A nanobody against a helical face of a Streptomyces SLOG family protein

This site on a SLOG family protein from Streptomyces asks a binder to cover exposed aromatic and aliphatic side chains while accommodating the charged and polar groups beside them. Most of them project from helices, so the nanobody has to fit a ridged, oily surface without leaving buried polar groups unpartnered. All structures and binding outcomes here are computational predictions, and none has been measured.

Target sequence: MRVIATGSRKWANALAVYDALWDVYQKQHAFHLVHGACATGADALAAQWFRVAGQYLGCTVETFPANWAGRGKAAGPERNRRMVNAGADLVLPFPLPEGTGTQMTMQYAKEMGIKVRVIEP

Starting nanobody: QVQLVESGGGLVRTGGSLRLSCAASGSDSSMLAVKWYRQAPGLQREWIATIFFRGKTLYASSVEGRFTGSRENEETVYLYLNNLEPEDTAVYYCEVIGSGTGQEYWGQGTQVTVSS

The two are predicted to dock like this:
Amino acid sequence: MRVIATGSRKWANALAVYDALWDVYQKQHAFHLVHGACATGADALAAQWFRVAGQYLGCTVETFPANWAGRGKAAGPERNRRMVNAGADLVLPFPLPEGTGTQMTMQYAKEMGIKVRVIEP
Amino acid sequence: QVQLVESGGGLVRTGGSLRLSCAASGSDSSMLAVKWYRQAPGLQREWIATIFFRGKTLYASSVEGRFTGSRENEETVYLYLNNLEPEDTAVYYCEVIGSGTGQEYWGQGTQVTVSS
Repeated sequence: MRVIATGSRKWANALAVYDALWDVYQKQHAFHLVHGACATGADALAAQWFRVAGQYLGCTVETFPANWAGRGKAAGPERNRRMVNAGADLVLPFPLPEGTGTQMTMQYAKEMGIKVRVIEP
Repeated sequence: QVQLVESGGGLVRTGGSLRLSCAASGSDSSMLAVKWYRQAPGLQREWIATIFFRGKTLYASSVEGRFTGSRENEETVYLYLNNLEPEDTAVYYCEVIGSGTGQEYWGQGTQVTVSS
């Protein structure tokens, strides 16, 4: 099962990220975690969960870093599109009201027919 | 600012037991996860157990069945070391992940020495 975690770089609620990923594990057991490898926010917390839990539970991880040097401000949206285009069984978005990048990724995932389970801050 | 204190180490005979404590103090809130490591002289640091906020626990195969982690409260976790053997001699460390922002903290370690 491929699960995309995507969200704001300003997402701070670590427990919400952990709860969401633990819930996936309890229902599906080992899964393939996919995220954007940002150094902060939802990606960083998902990476942390993988390091302290997922890897010992048989989970695997794949990352889609943004090409900031080559694409500037377009790097995040371009990376998110690549991540969704690679396919997933579930998208777990962690949106904040001020940001639009996570909202755009959620909408694109819905258009691609992927299940989306929005996580509240 | 969060400070971590490991305690409960000491000298014990083979077959003995100890209770290690990992306690947080300061302004940050509860422990999201507590990882226990140990490091014997000349060896690499070894992960041994993790206790999560909701009570889930994970153990390395080397200690499963002998060591038990438990959460006392939001700021304190115990690691019960049973049936100790000389090979368990090491400095034991906790690493805490805070439930607020996921920030990580390390303690200074507590020495466990198991004699024959």

Numbering runs sequentially along each chain, without an antibody scheme. At the start, the nanobody's CDR1 meets target Ala14, Leu15, Tyr18 and Val52. CDR2 spreads from target Leu15, Asp19 and Trp22 across to Tyr56 and Leu57, framework Trp47 rests against target Tyr56, and CDR3 engages target Gln48, Arg51 and Val52. Each design is made from the running best and compared with it.

The first design is Lys56Arg in CDR2, where the lysine lies against target Trp22. Predicted affinity increases, and this becomes the running best. Arginine keeps the tryptophan contact and adds a hydrogen bond to target Gln26, so its longer reach and flat guanidinium group probably help in this setting.

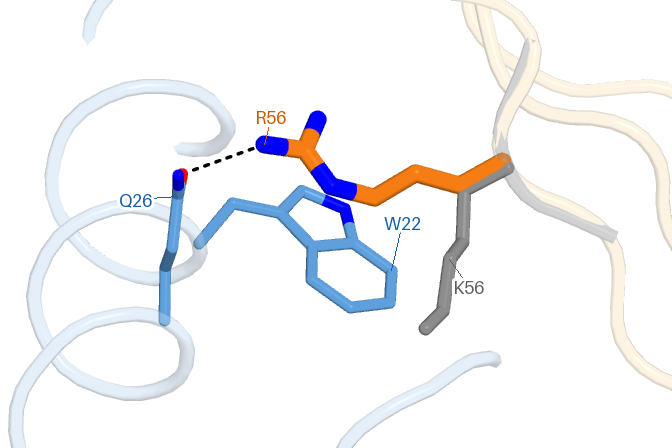
Lys56Arg, with the old side chain gray, the new one orange, and target Trp22 and Gln26 blue. These views use one predicted model apiece and draw its polar contacts as dashes; the text counts only contacts that most of the models share.

Leu58Val shortens a CDR2 side chain that currently touches target Ala53 and Tyr56. Predicted affinity decreases sharply, and leucine stays. The complex cannot be modelled reliably, so contacts offer no explanation; the shorter reach may matter with the rest of the interface as it stands.

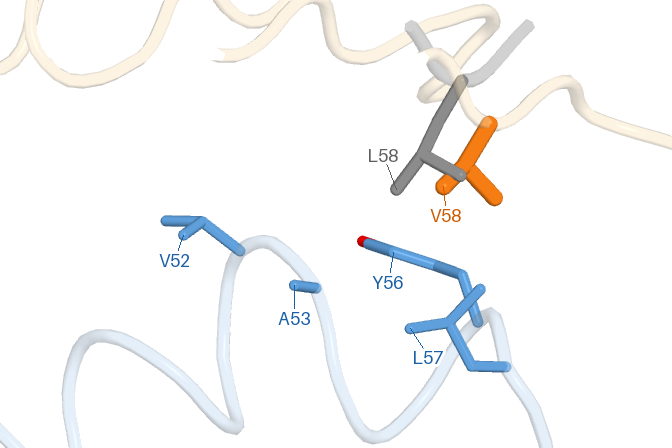
Leu58Val beside target Val52, Ala53, Tyr56 and Leu57.

Leu32Tyr+Arg54His changes both the CDR1 leucine lying against target Ala14, Leu15 and Tyr18 and the CDR2 arginine that forms a salt bridge with target Asp19. There is a large decrease in predicted affinity, and the pair is dropped. No dependable binding geometry emerges. Tyrosine may be too bulky for the leucine's space, but this design alone cannot separate the substitutions.

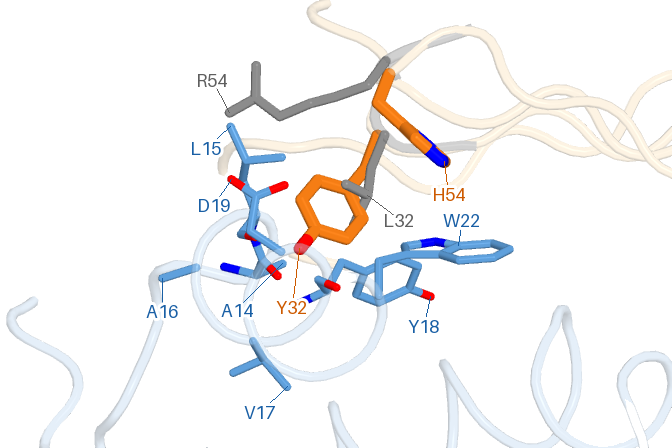
Leu32Tyr+Arg54His laid onto the earlier design's pose, near target Ala14, Leu15, Tyr18 and Asp19.

In CDR3, Glu104Asp shortens an acid that hydrogen-bonds to target Gln48 and pairs with target Arg51. Predicted affinity decreases, so glutamate remains. Aspartate keeps the salt bridge but loses Gln48, and the backbone hydrogen bonds from binder Gly100 to target Ala14 and from binder Gly102 to target Gln48 disappear. Holding the salt bridge with a shorter arm may pull the loop out of position.

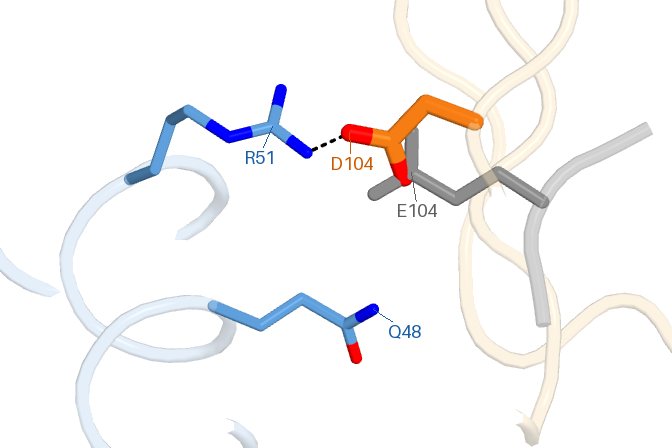
Glu104Asp with target Gln48 and Arg51.

Phe53His replaces a CDR2 ring resting on target Leu15. Predicted affinity is essentially unchanged, and the running best keeps phenylalanine. Histidine makes the same contact, suggesting that a smaller, more polar ring covers this leucine adequately.

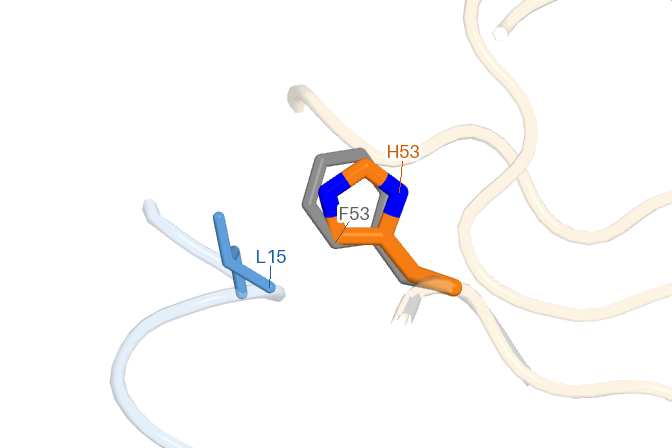
Phe53His next to target Leu15.

Arg56Trp exchanges the arginine that touches target Trp22 and hydrogen-bonds to target Gln26. Predicted affinity holds about level, and arginine stays. The indole lies against target Trp22, Tyr25 and Gln26, so broader packing plausibly compensates for the missing hydrogen bond.

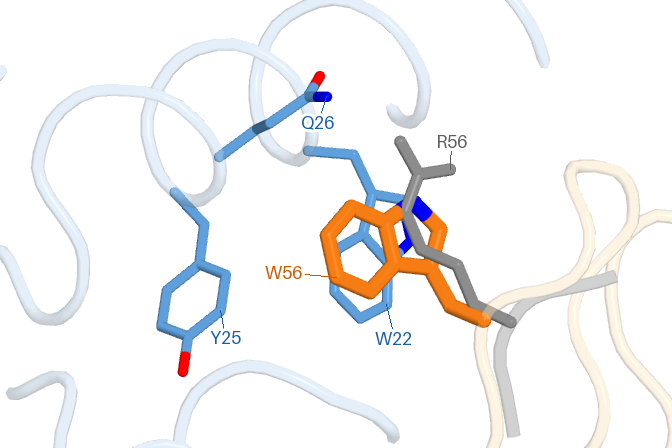
Arg56Trp among target Trp22, Tyr25 and Gln26.

Arg54Phe puts a hydrocarbon ring in place of the CDR2 arginine paired with target Asp19. Predicted affinity decreases greatly, and the substitution is discarded. The nanobody has no reliable placement to inspect, but a ring with no hydrogen-bonding groups is probably a poor neighbour for that carboxylate.

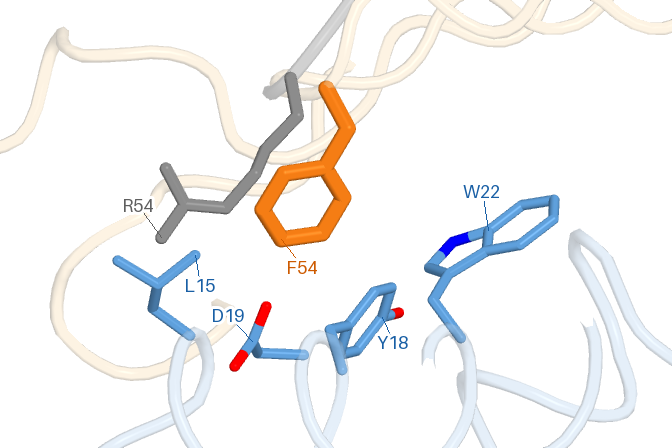
Arg54Phe near target Leu15, Tyr18, Asp19 and Trp22.

Gly98Ser+Glu104Asp alters CDR3 at a glycine that grazes target Ala14 and at the glutamate engaging target Gln48 and Arg51. Predicted affinity decreases, and neither is kept. Serine finds no consistent partner, aspartate retains only the salt bridge, and binder Gly100 again loses its backbone bond to target Ala14. The resemblance to Glu104Asp alone suggests that serine does not rescue the shortened acid.

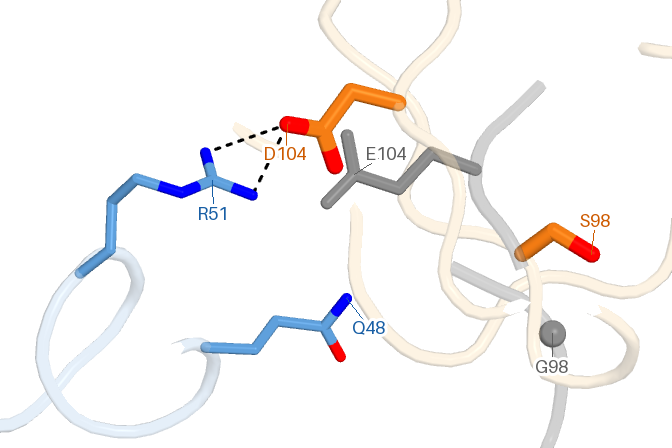
Gly98Ser+Glu104Asp with target Gln48 and Arg51.

Arg54His now appears alone, replacing the salt-bridge partner of target Asp19. Predicted affinity hardly moves, and arginine remains. Histidine settles against target Trp22, while binder Phe53 gains contacts with target Asp19 and Trp22. The salt bridge thus seems replaceable, perhaps provided the residue stays polar. This also points to Leu32Tyr, alone or in combination, as the liability in the earlier pair.

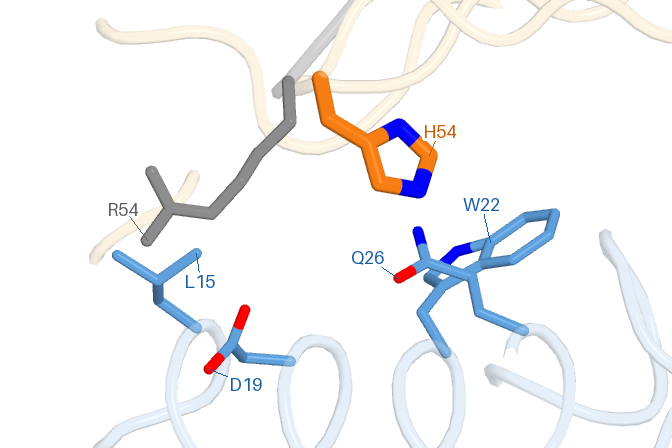
Arg54His beside target Leu15, Asp19, Trp22 and Gln26.

Phe52Leu changes a central CDR2 residue in contact with target Tyr18, Trp22, Val52 and Ala53. The result is an increase in predicted affinity and a new running best. Leucine gives up target Val52 but keeps the others. Binder Lys35 now touches and hydrogen-bonds to target Tyr56, and binder Thr50 bonds to the backbone of target Val52. The smaller side chain probably lets its neighbours seat more closely.

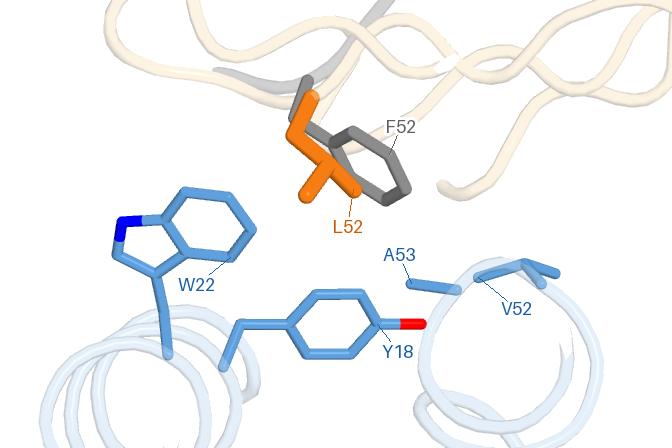
Phe52Leu among target Tyr18, Trp22, Val52 and Ala53.

Lys35Asp+Arg54Phe reverses the charge of a CDR1 lysine that touches target Val52 and Tyr56, bonds to that tyrosine and sits near the like-charged target Arg51. It also removes a salt bridge to target Asp19. Predicted affinity decreases steeply, and the running best stands. No trustworthy complex is obtained, and because Arg54Phe was already damaging alone, the aspartate's share is unknown.

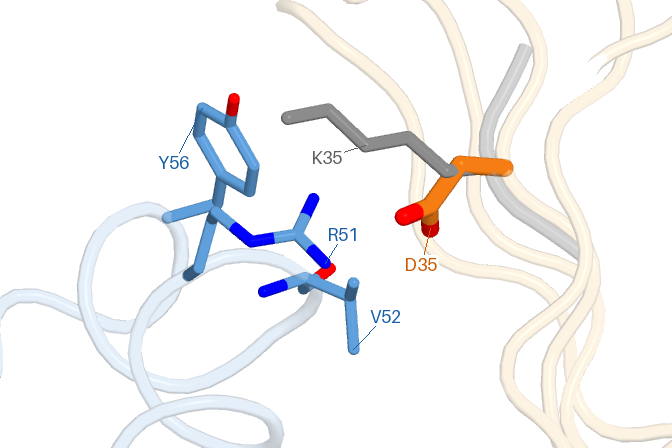
Lys35Asp laid onto the earlier design's pose, with target Arg51, Val52 and Tyr56.

Glu95Trp replaces another CDR3 acid paired with target Arg51. Predicted affinity decreases, so glutamate is retained. Tryptophan reaches target Val52, but the salt bridge is gone, and binder Lys35 and Trp47 both lose target Tyr56. The added hydrophobic contact apparently cannot repay the lost charge pairing and disturbed neighbours.

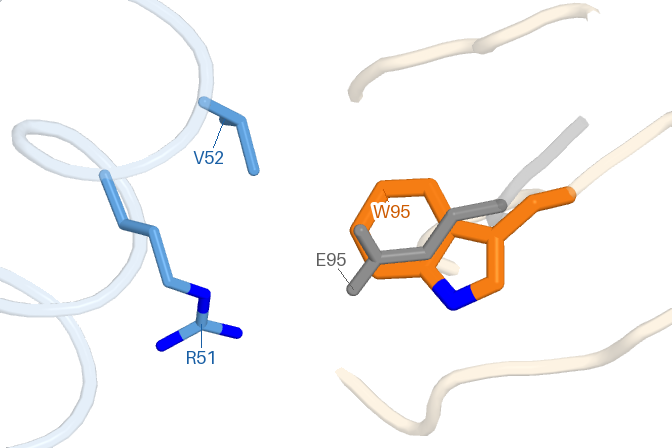
Glu95Trp near target Arg51 and Val52.

Thr50Val swaps a hydroxyl for a methyl where CDR2 hydrogen-bonds to the backbone of target Val52. A decrease in predicted affinity follows, and threonine stays. Valine touches target Tyr56, but other contacts lapse, including a salt bridge that binder Arg56 makes with target Asp19 in the running best. Since threonine and valine are so similar in shape, the hydroxyl is probably what matters.

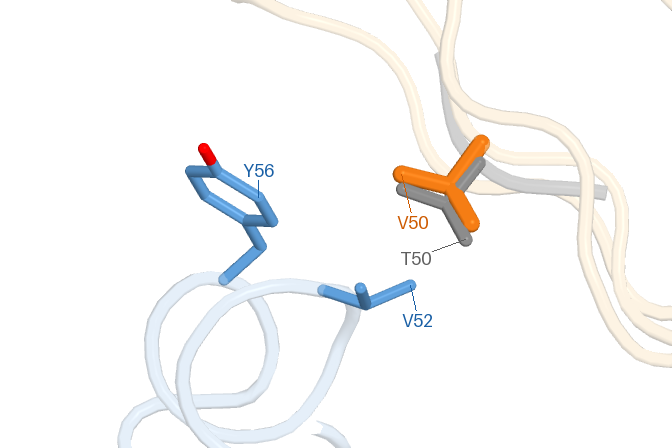
Thr50Val beside target Val52 and Tyr56.

Leu52Val trims the binder leucine lying against target Tyr18, Trp22 and Ala53. Predicted affinity decreases, and leucine is kept. Valine only brushes target Ala53, while binder Phe53 loses target Leu15 and binder Arg56 loses its salt bridge. This position seems to have a preferred size, with valine too short to reach the aromatic rings and phenylalanine bulkier than is useful.

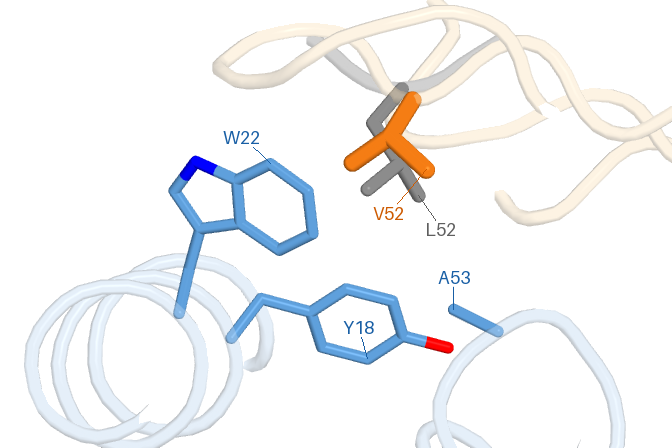
Leu52Val with target Tyr18, Trp22 and Ala53.

Arg56Lys+Glu104Thr changes the arginine contacting target Asp19 and Trp22 together with the glutamate bonded to target Gln48 and Arg51. Predicted affinity stays about the same, and the pair is not adopted. Lysine keeps only Trp22, and threonine scarcely reaches the glutamate's partners. The contacts do not explain why these losses cost so little, though the result suggests that Glu104Asp suffered from more than a missing side-chain hydrogen bond.

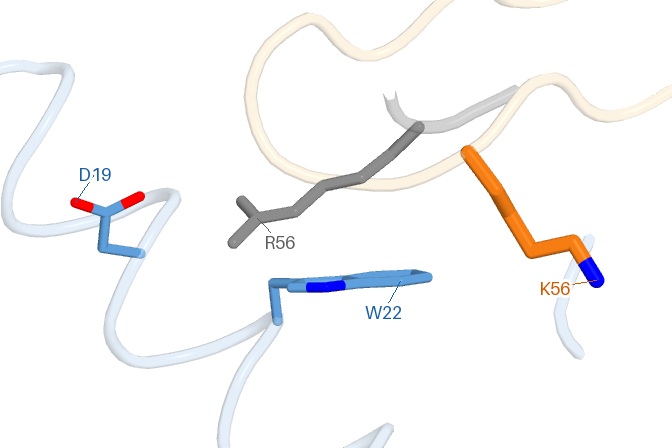
Arg56Lys near target Asp19 and Trp22.

Ile97Leu moves a branch point in a CDR3 side chain nestled against target Gln48 and Val52. Predicted affinity decreases by a wide margin, so isoleucine remains. Leucine retains only Gln48; binder Glu95 also loses its salt bridge to target Arg51, and binder Leu52 loses target Tyr18. Isoleucine's particular shape probably sets the position of the surrounding interface.

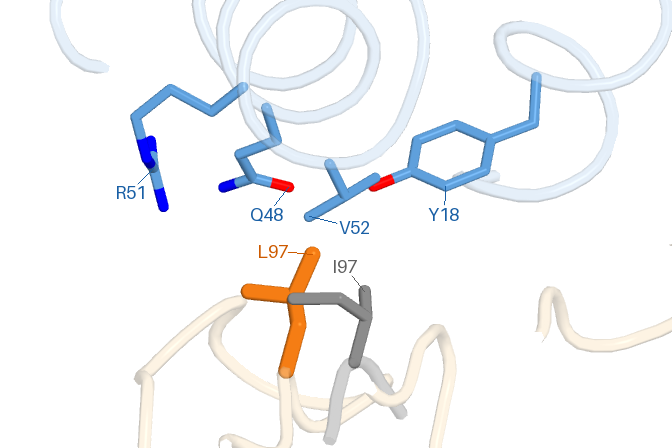
Ile97Leu among target Tyr18, Gln48, Arg51 and Val52.

Leu58Val+Gly102His shortens the CDR2 leucine, which now touches only target Leu57, and adds a side chain to the CDR3 glycine whose backbone bonds to target Gln48. Predicted affinity increases, and both enter the running best. Valine contacts target Trp22, Tyr56 and Leu57, while histidine keeps the backbone bond and covers target Ala14 and Leu45. Leu58Val alone was very costly earlier, so its effect seems to depend on context, perhaps on binder Leu52 or His102. Neither substitution can be credited separately.

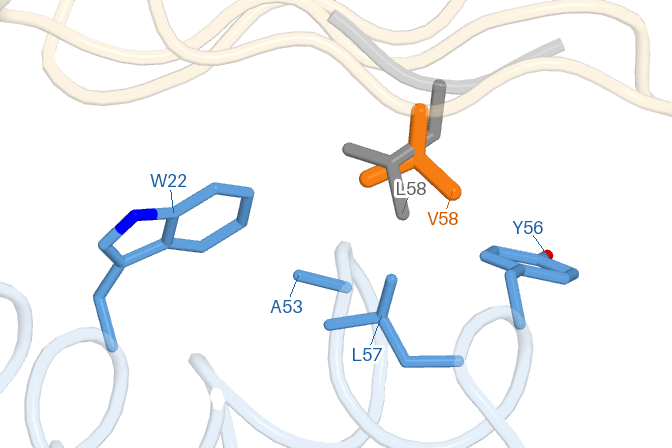
Leu58Val beside target Trp22, Ala53, Tyr56 and Leu57.

Lys35Asp+Leu52Phe replaces the lysine that touches target Val52 and now hydrogen-bonds to both target Tyr56 and the backbone of target Arg51, along with the leucine against target Tyr18 and Trp22. Predicted affinity decreases sharply, and both are dropped. Aspartate keeps only the Val52 contact, while phenylalanine retains the aromatic partners and adds target Ala53. Losing the lysine's bonds and restoring the bulkier ring may both contribute.

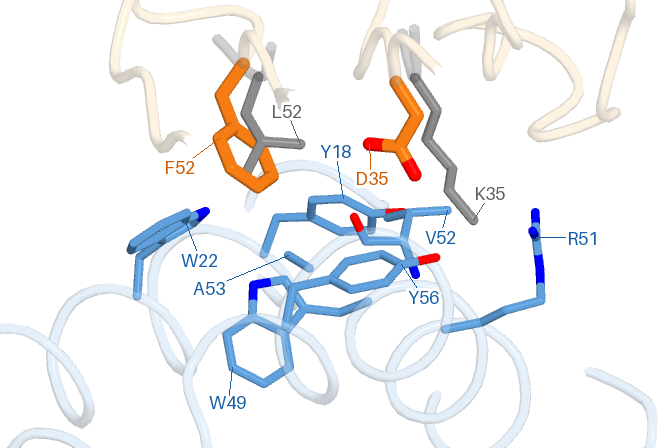
Lys35Asp+Leu52Phe near target Tyr18, Trp22, Arg51, Val52, Ala53 and Tyr56.

Thr57Arg lengthens a CDR2 residue that only skims target Trp22. Predicted affinity shows no appreciable change, and threonine stays. Arginine is equally peripheral, which probably explains the tolerance, although binder Leu32 regains a contact with target Leu15.

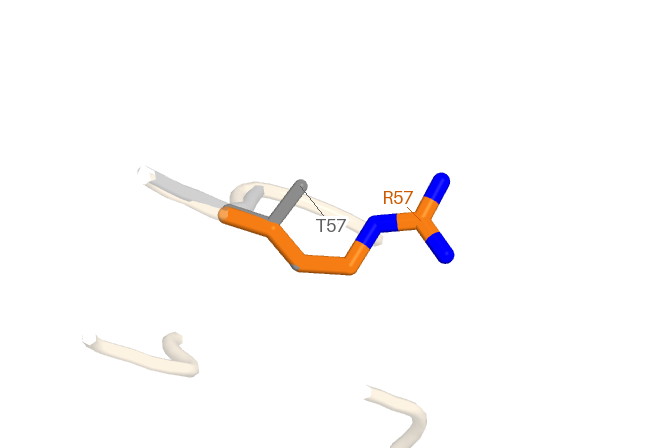
Thr57Arg, with no target residue close enough to be drawn.

The best design overall is Phe52Leu+Lys56Arg+Leu58Val+Gly102His. Its predicted affinity is far higher than the starting nanobody's, and its interface is modelled with confidence.

Final nanobody: QVQLVESGGGLVRTGGSLRLSCAASGSDSSMLAVKWYRQAPGLQREWIATILFRGRTVYASSVEGRFTGSRENEETVYLYLNNLEPEDTAVYYCEVIGSGTHQEYWGQGTQVTVSS

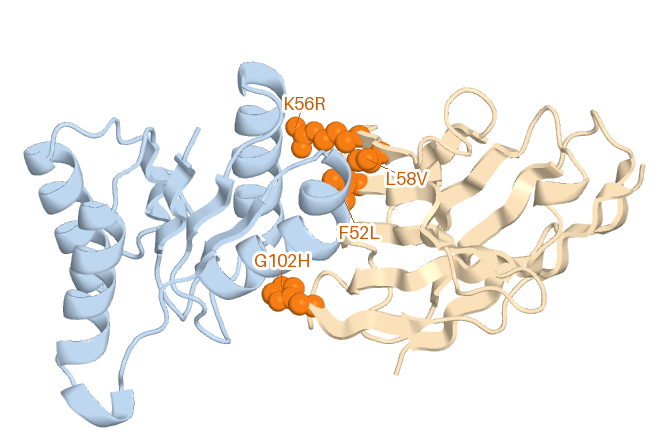
The whole final complex, with the target pale blue, the binder pale orange and the side chains that differ from the start as orange spheres.

Against this target, the predictions favor a hydrophobic centre built from side chains of the appropriate size and shape. Binder position 52 does better with leucine than with phenylalanine or valine against target Tyr18 and Trp22, and position 97 strongly prefers isoleucine to leucine against target Gln48 and Val52. Binder Leu32, Trp47 and a ring at 53 extend the cover over target Ala14, Tyr56 and Leu15, respectively. Binder Val58 and His102 are favored as a pair, with Leu52 already present.

Around that centre, the predictions favor the binder's Thr50 hydroxyl for the backbone of target Val52, Glu95 for target Arg51 and, less certainly because it was never changed alone, Lys35 for target Tyr56. The rim is more permissive: binder position 54 accepts arginine or histidine, 56 arginine or tryptophan, and 57 threonine or arginine. Glutamate suits 104, although threonine is tolerated alongside Lys56.

The binder substitutions to avoid, on these predictions, are phenylalanine at 54, tryptophan at 95, valine at 50 or 52, leucine at 97 and aspartate at 104, and probably tyrosine at 32 and aspartate at 35. Several look conservative on paper, but on this surface a shifted branch or a missing methylene can rearrange modelled contacts well beyond the substituted residue.